The target is the pyrroloquinoline quinone biosynthesis peptide chaperone PqqD from Alphaproteobacteria: MTAQAPIGSDSKPRLPRGVRLKYDETRGEWLLLAPERVIKLDSIAVEILKRCDGNAGFDAIVDDLVAQFSAERGRVETDVRALLGELAAKRMVDL

The starting antibody Fv, numbered sequentially along its heavy (H:) and light (L:) chains, is: VH: EVQLQESGPSLVKPSQTLSLTCSVTGDSIILAAQSWIRKFPGNKLEYMGYISLFIRPSYHPSLKSRISITRDTSKNQYYLQLNSVTTEDTATYYCASYDSYVWGAGTTVTVSS VL: DIVLTQSPATLSVTPGDSVSLSCRASQSIDNALHWYQQKSHESPRLLIKYAFKLVSGIPSRFSGSGSGTDFTLSINSVETEDFGMYFCQQSSGEIYTFGGGTKLEIK

The predicted pose of the binder on its target:
Amino acid sequence: MTAQAPIGSDSKPRLPRGVRLKYDETRGEWLLLAPERVIKLDSIAVEILKRCDGNAGFDAIVDDLVAQFSAERGRVETDVRALLGELAAKRMVDL
Amino acid sequence: EVQLQESGPSLVKPSQTLSLTCSVTGDSIILAAQSWIRKFPGNKLEYMGYISLFIRPSYHPSLKSRISITRDTSKNQYYLQLNSVTTEDTATYYCASYDSYVWGAGTTVTVSS
Amino acid sequence: DIVLTQSPATLSVTPGDSVSLSCRASQSIDNALHWYQQKSHESPRLLIKYAFKLVSGIPSRFSGSGSGTDFTLSINSVETEDFGMYFCQQSSGEIYTFGGGTKLEIK
């Protein structure tokens, strides 16, 4: 199991070249597509990744999700960090 | 290959709290929602609830006042807590993940004096 | 809650027979209906997702059809390994529910 990489408050996550979010209209579900794999995404994971545009910092992404979902900031930060860390280990997110 | 394994007590007394753990190997639980399902004597299945990222867990309405589903991604585990159990909670409890493609083997819990 | 009614409760058949199992929803669930098999002493196994999509590794003798409220699981030429319980499950509502099951048994 890969150790979680630290994500600085000003880290600007993005999808690397060749990695895309795609909505499957036929099945009504989101996919994270890469050259070597496809991951079916939980709907909340999609909301996190939509904000990973290379411009928003980590804390800004967390703050926006807290506001949009009326969620506890500690929980949002923990889950965003875990998801982005896991996807970065799979080379599906650049931190 | 993703594998799930339930653990916890096989006998719980009425009015106590049932606590079960689902341990996941083979990939991170952060990638998919996690759920608990139980099978009663008589082969009836009940979807107890699920947990996803930071959003409140979703629970069966009949259990909402006494169920809690939580997780710890650092341990790659998720948990079921069912308070104030009665003999009607006697069942085989399954954890499931990855849109129910992957199930644990199940653990049978008897609620009896 | 969306109630799923499965019929018949029991099907007794001879290997080689073709059978159909019914699942009816109390309200429209579009195609959000999934089929599971559970053999004795095993965990449930997902067979069909979204009414008709055969899960990888499941034999092609299994197929699903239907939409809205009426759904069918078909098994062409039942084999001895197919006996056991079959459950439908819906994922349209706020909480998922299962049908009561159909037992497929040897005649």

Every structure and binding outcome here is a computed prediction, not a measurement.

H:Ser28Gly/H:Ile30Glu is predicted to bind far more weakly than the starting design, which remains the incumbent. Originally H:Ser28 rests on Glu86 (target residues carry no prefix), while H:Ile30 covers Ala82, Leu83 and Glu86. The candidate has no reliable pose, so its contacts are unknown. A carboxylate beside Glu86 and a more flexible loop are both plausible liabilities.

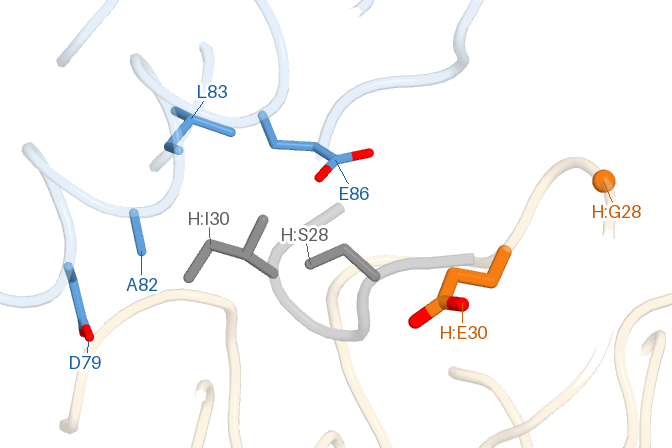
H:Ser28Gly/H:Ile30Glu is laid onto the incumbent's pose near Ala82, Leu83 and Glu86, with old side chains gray, new ones orange and target residues blue. Throughout, dashed lines are the polar contacts of just the one model drawn; only those that persist from model to model count as bonds in the text.

H:Phe54Ile is predicted to bind more tightly and becomes the incumbent. This CDR-H2 residue still touches Ile44, Leu65, Phe69 and Val76 and keeps its backbone hydrogen bond to Asp79, but no longer leans on Ile48, Arg75 or Asp79. Meanwhile H:Leu53 reaches Ile48 and the H:Ser52 backbone bonds to Arg75, suggesting that the smaller hydrophobe lets the loop settle better.

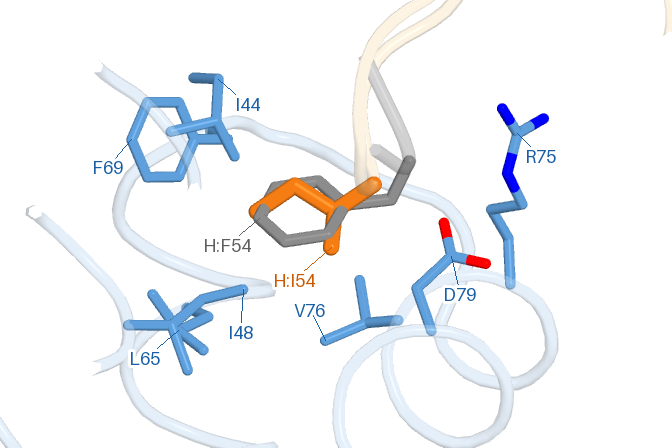
H:Phe54Ile is shown among Ile44, Ile48, Leu65, Phe69 and Val76.

With H:Ile54Leu, predicted binding is far weaker, so isoleucine stays. Leucine keeps the same partners and adds Ile48, so the local contacts do not explain the result. Farther away, L:Lys49 loses its salt bridge to Glu29 and its bond to the Arg27 backbone, and L:Lys53 releases the Glu25 backbone. Moving the side-chain branch may shift how the whole Fv sits.

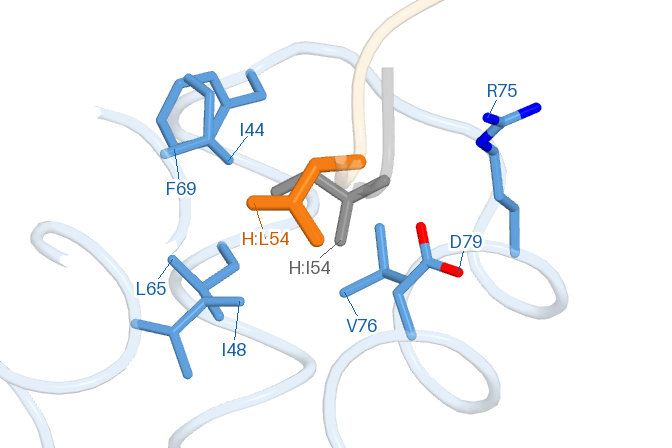
H:Ile54Leu appears with Ile44, Ile48, Leu65, Phe69 and Val76.

H:Ser52Arg tightens predicted binding and is carried forward. The serine hydrogen-bonds to Asp42 and, through its backbone, to Arg75. Arginine instead forms a salt bridge with Asp42, bonds to Ser43 and lies against Ile44. Its charge and reach apparently outweigh the loss of the contact between H:Leu53 and Ile48.

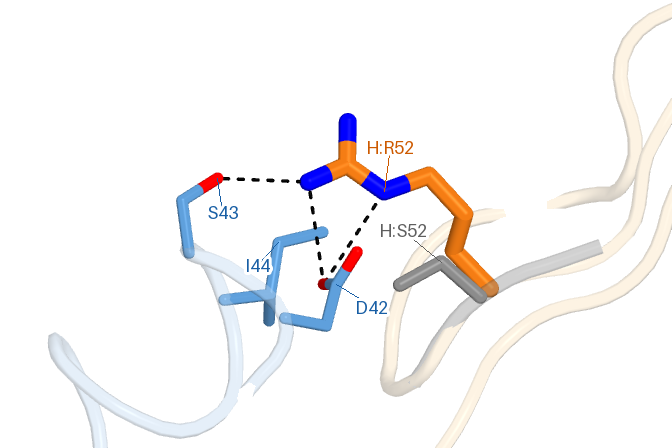
H:Ser52Arg is drawn beside Asp42, Ser43 and Ile44.

The CDR-H1 pair H:Leu31Phe/H:Ala32Gln is predicted to bind more tightly and takes over as incumbent. Where leucine meets only Glu86 and Leu87, phenylalanine also reaches Ile39, Leu41, Leu83 and Lys90, with a main-chain hydrogen bond to the Asp42 backbone. Glutamine bonds to the Lys40 backbone, whereas alanine has no steady partner. H:Ile54 gives up Leu65. Better hydrophobic coverage and backbone pairing may both help, but this candidate cannot separate the mutations.

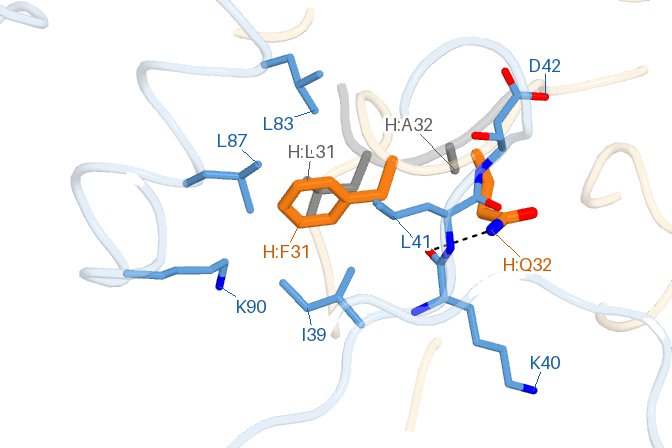
H:Leu31Phe/H:Ala32Gln is shown with Ile39, Lys40, Leu41, Asp42, Leu83 and Leu87.

H:Ile30Met/H:Phe31Lys is expected to bind far more weakly and is dropped. It cannot be placed on the target with confidence. The incumbent's isoleucine and phenylalanine both touch Leu83, and the ring also covers Ile39, Leu41 and Leu87. Burying a lysine there would probably be costly, although methionine may contribute too.

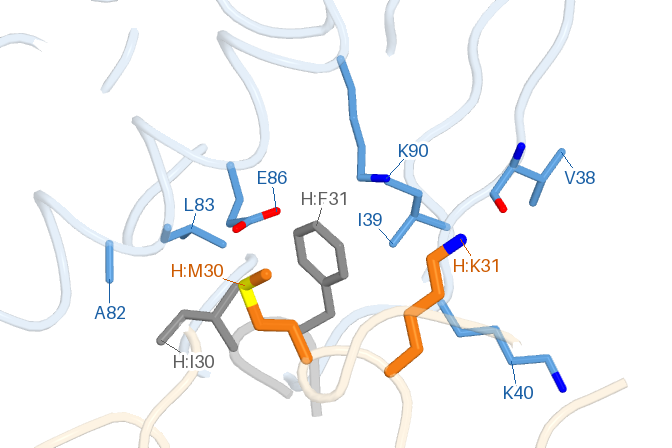
H:Ile30Met/H:Phe31Lys is overlaid on the incumbent's pose near Ile39, Ala82, Leu83, Glu86 and Lys90.

For H:Ser28Val/H:Phe31Tyr/H:Ile54Gln, the prediction is much weaker binding, and the incumbent stands. No trustworthy pose emerges. Besides replacing the serine against Glu86, the candidate adds polar groups at both hydrophobic anchors, H:Phe31 and H:Ile54. That could explain the loss, but no single mutation can be blamed.

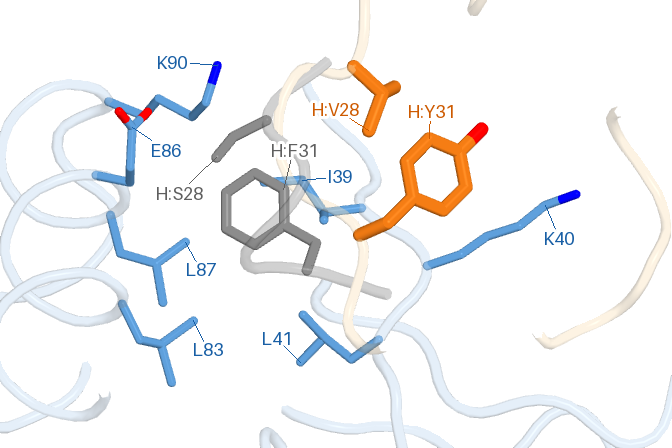
H:Ser28Val and H:Phe31Tyr are superposed on the incumbent's pose beside Ile39, Leu41, Glu86 and Leu87.

H:Ile30Val/H:Arg56Pro/H:Asp99Glu is predicted to bind more tightly, and all three mutations are kept. Valine preserves the contacts with Ala82, Leu83 and Glu86. Proline removes a positive charge near Arg75, which it merely grazes. In CDR-H3, the aspartate sits near the like-charged Glu29, whereas glutamate just brushes Leu41 and Asp42. Relief of repulsion is a reasonable, unproven explanation. Elsewhere the H:Ala33 backbone bonds to Asp42 and H:Leu53 gains Leu83, while H:Asp27 loses its salt bridge to Lys90 and H:Arg52 its links to Asp42 and Ser43.

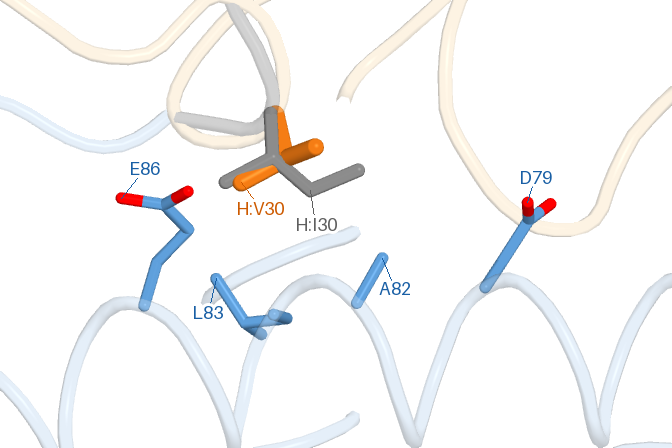
H:Ile30Val is seen with Asp79, Ala82, Leu83 and Glu86.

H:Ala33Ser/H:Gln34Trp/H:Ile55Val leaves predicted binding about the same and is not adopted. Serine adds a hydrogen bond to Asp42, and neither residue at H:34 steadily touches the target. Valine keeps Phe69 but trades Ile44 for a backbone bond to Arg75. The H:Asp27 salt bridge returns and L:Lys53 bonds to the Thr26 backbone, while H:Leu53 leaves Leu83. The polar gains may simply offset the lost packing.

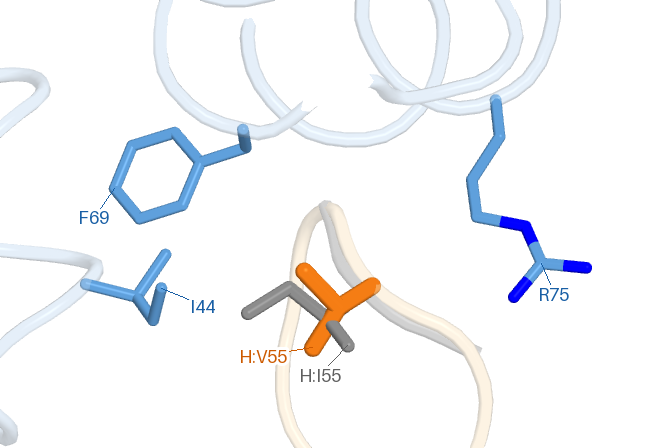
H:Ile55Val is shown near Ile44, Phe69 and Arg75.

On its own, H:Ile55Val is predicted to bind about as tightly as the incumbent, which stays. Here valine retains both Ile44 and Phe69 and adds the backbone bond to Arg75. Either branched hydrophobe seems adequate, and an extra hydrogen bond need not bring a net gain.

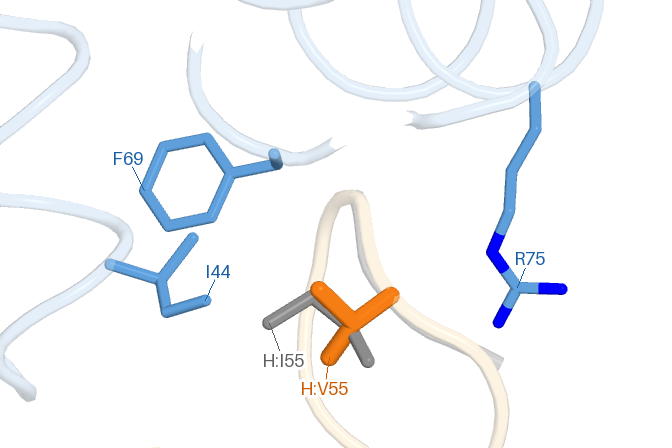
The single mutation H:Ile55Val is drawn with Ile44, Phe69 and Arg75.

H:Ile54Thr greatly weakens predicted binding and is set aside. Threonine holds Ile44, Val76 and the backbone bond to Asp79 but loses Ile48 and Phe69, and H:Ile55 comes off Ile44. It branches like isoleucine, yet is probably too short and polar for this pocket.

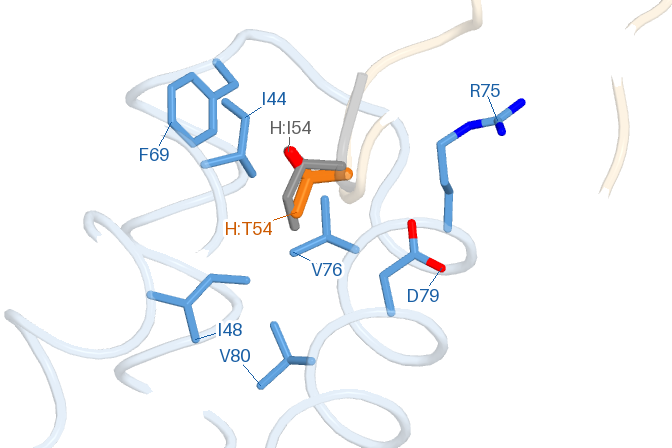
H:Ile54Thr appears among Ile44, Ile48, Phe69, Val76 and Asp79.

The candidate H:Phe31Ile is predicted to bind far more weakly, so phenylalanine remains. Isoleucine still meets Ile39, Glu86, Leu87 and Lys90 but misses Leu41 and Leu83. The backbone bonds from H:31 and H:Ala33 to Asp42 disappear, as does the packing of H:Gln32 against Lys40. H:Arg52 regains Ser43, and H:Asp27 regains Lys90 while approaching the like-charged Glu86. The ring appears both to fill this site and to hold the loop against the target backbone.

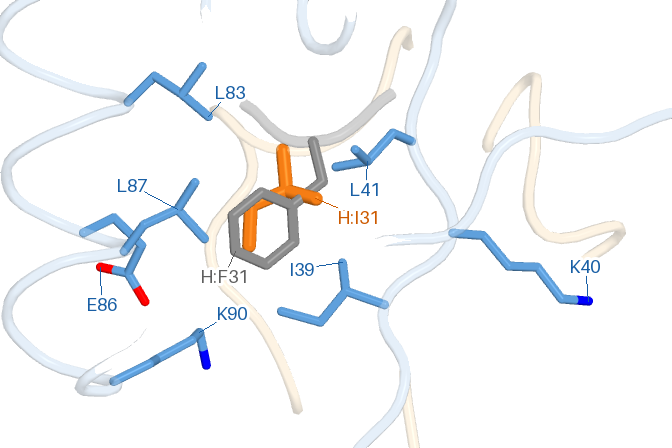
H:Phe31Ile is shown with Ile39, Leu41, Leu83, Glu86, Leu87 and Lys90.

Weaker binding is predicted for H:Gln32Lys/L:Lys53Gly, and neither mutation is kept. The new lysine still lies along Lys40 and Leu41 but lacks glutamine's bond to the Lys40 backbone. In CDR-L2, glycine gives up both the Glu25 backbone bond and the contact with Arg27. Either loss could account for the result.

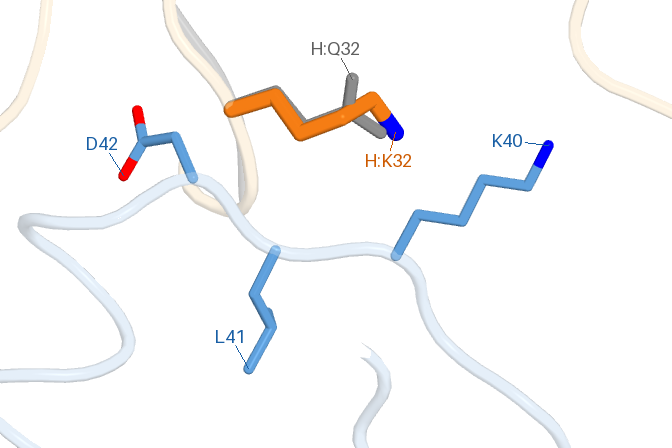
H:Gln32Lys is drawn alongside Lys40, Leu41 and Asp42.

H:Leu53Phe is expected to bind much more weakly, leaving the incumbent in place. The ring keeps Asp79 but exchanges Leu83 for Ala82. H:Gln32 stops packing against Lys40, while the H:Ile55 backbone gains a bond to Arg75. A rigid ring may fit poorly, though these modest changes hardly explain so large an effect.

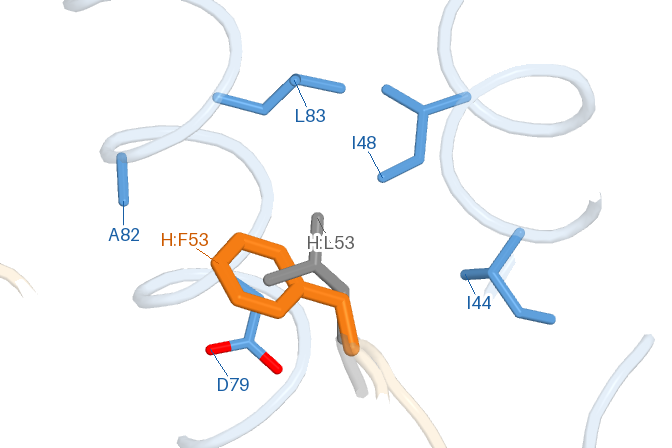
H:Leu53Phe is seen near Ile44, Asp79, Ala82 and Leu83.

With H:Leu53Lys, the Fv is predicted to bind more weakly, and leucine is retained. Lysine keeps Asp79, forms a salt bridge with Asp42 and runs along Ile44, Ala45 and Ile48, while H:Ile54 recovers Leu65. It abandons Leu83, however, and stripping water from its charge may cost more than the new contacts repay.

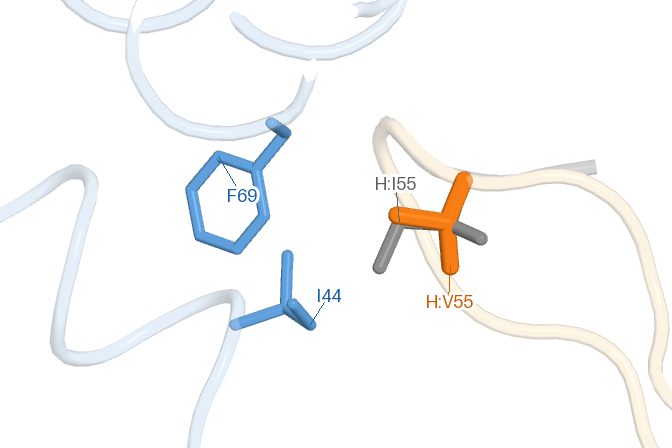
H:Ile55Val is drawn beside Ile44 and Phe69.



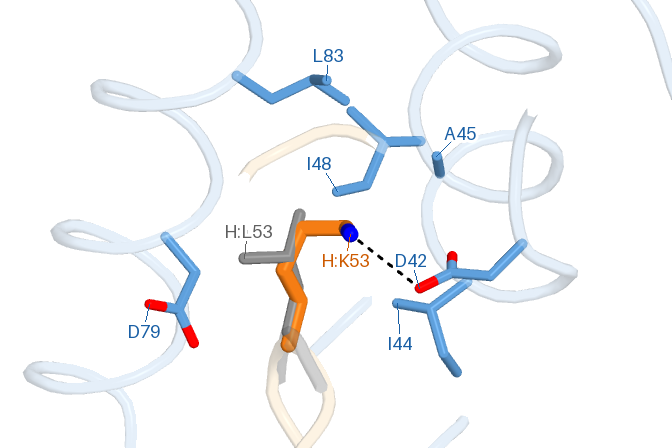
H:Leu53Lys is shown with Asp42, Ile44, Ala45, Ile48, Asp79 and Leu83.

Just before that lysine candidate, and against the same incumbent, H:Ile55Val/L:Val55Glu gives essentially unchanged predicted binding and is not adopted. H:Val55 keeps Phe69 and loses Ile44. L:Val55 has no steady partner, and its replacement only skims Lys40, probably too loosely for the opposite charges to help.

H:Ile54Tyr is predicted to bind far more weakly and is discarded. Tyrosine keeps isoleucine's contacts, presses on Arg75 and Asp79 and bonds to the Ile44 backbone, while H:Leu53 gains Ala45. The contacts alone do not explain the loss, but crowding would fit the earlier preference for isoleucine over phenylalanine.

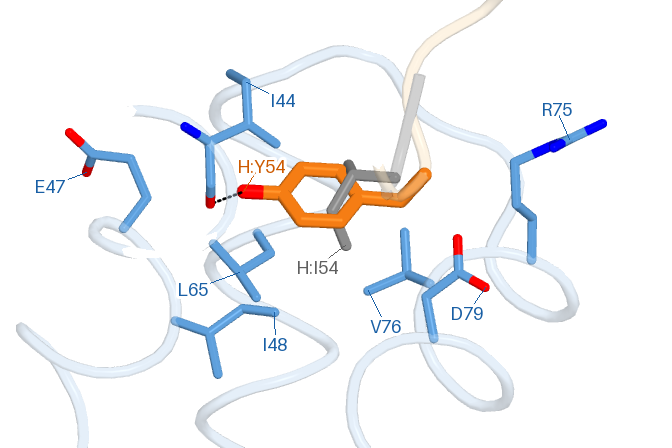
H:Ile54Tyr appears among Ile44, Ile48, Arg75, Val76 and Asp79.

The best design, predicted to bind far more tightly than the start and modelled with a confident interface, carries H:Ile30Val/H:Leu31Phe/H:Ala32Gln/H:Ser52Arg/H:Phe54Ile/H:Arg56Pro/H:Asp99Glu: VH: EVQLQESGPSLVKPSQTLSLTCSVTGDSIVFQAQSWIRKFPGNKLEYMGYIRLIIPPSYHPSLKSRISITRDTSKNQYYLQLNSVTTEDTATYYCASYESYVWGAGTTVTVSS VL: DIVLTQSPATLSVTPGDSVSLSCRASQSIDNALHWYQQKSHESPRLLIKYAFKLVSGIPSRFSGSGSGTDFTLSINSVETEDFGMYFCQQSSGEIYTFGGGTKLEIK

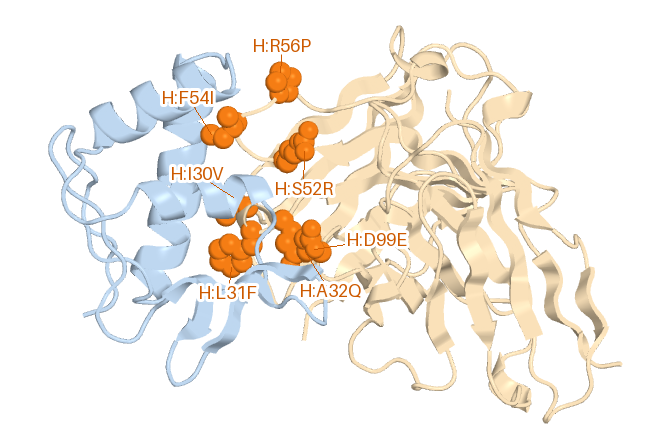
The final complex shows the target in pale blue and the binder in pale orange, with side chains that differ from the start as orange spheres.

The predictions favor two hydrophobic anchors against PqqD: phenylalanine at H:31, spanning Ile39, Leu41, Leu83 and Leu87, and isoleucine at H:54, among Ile44, Ile48, Phe69 and Val76. Around them they favor leucine at H:53 and accept valine or isoleucine at H:30 and H:55. Polar support comes from H:Gln32 and the neighboring backbone at Lys40 and Asp42, from the H:Arg71 salt bridge to Asp79, and from L:Lys49 and L:Lys53 along Glu25 to Glu29. Arginine at H:52 helps when introduced, although its salt bridge does not persist.

The predictions disfavor leucine, threonine or aromatic rings at H:54, isoleucine at H:31, and phenylalanine or lysine at H:53. Less certainly, because the evidence comes from combined mutations, they argue against charges at H:30 and H:31 and like charges near Arg75 or Glu29. Throughout, they appear to reward a close hydrophobic fit more than additional contacts.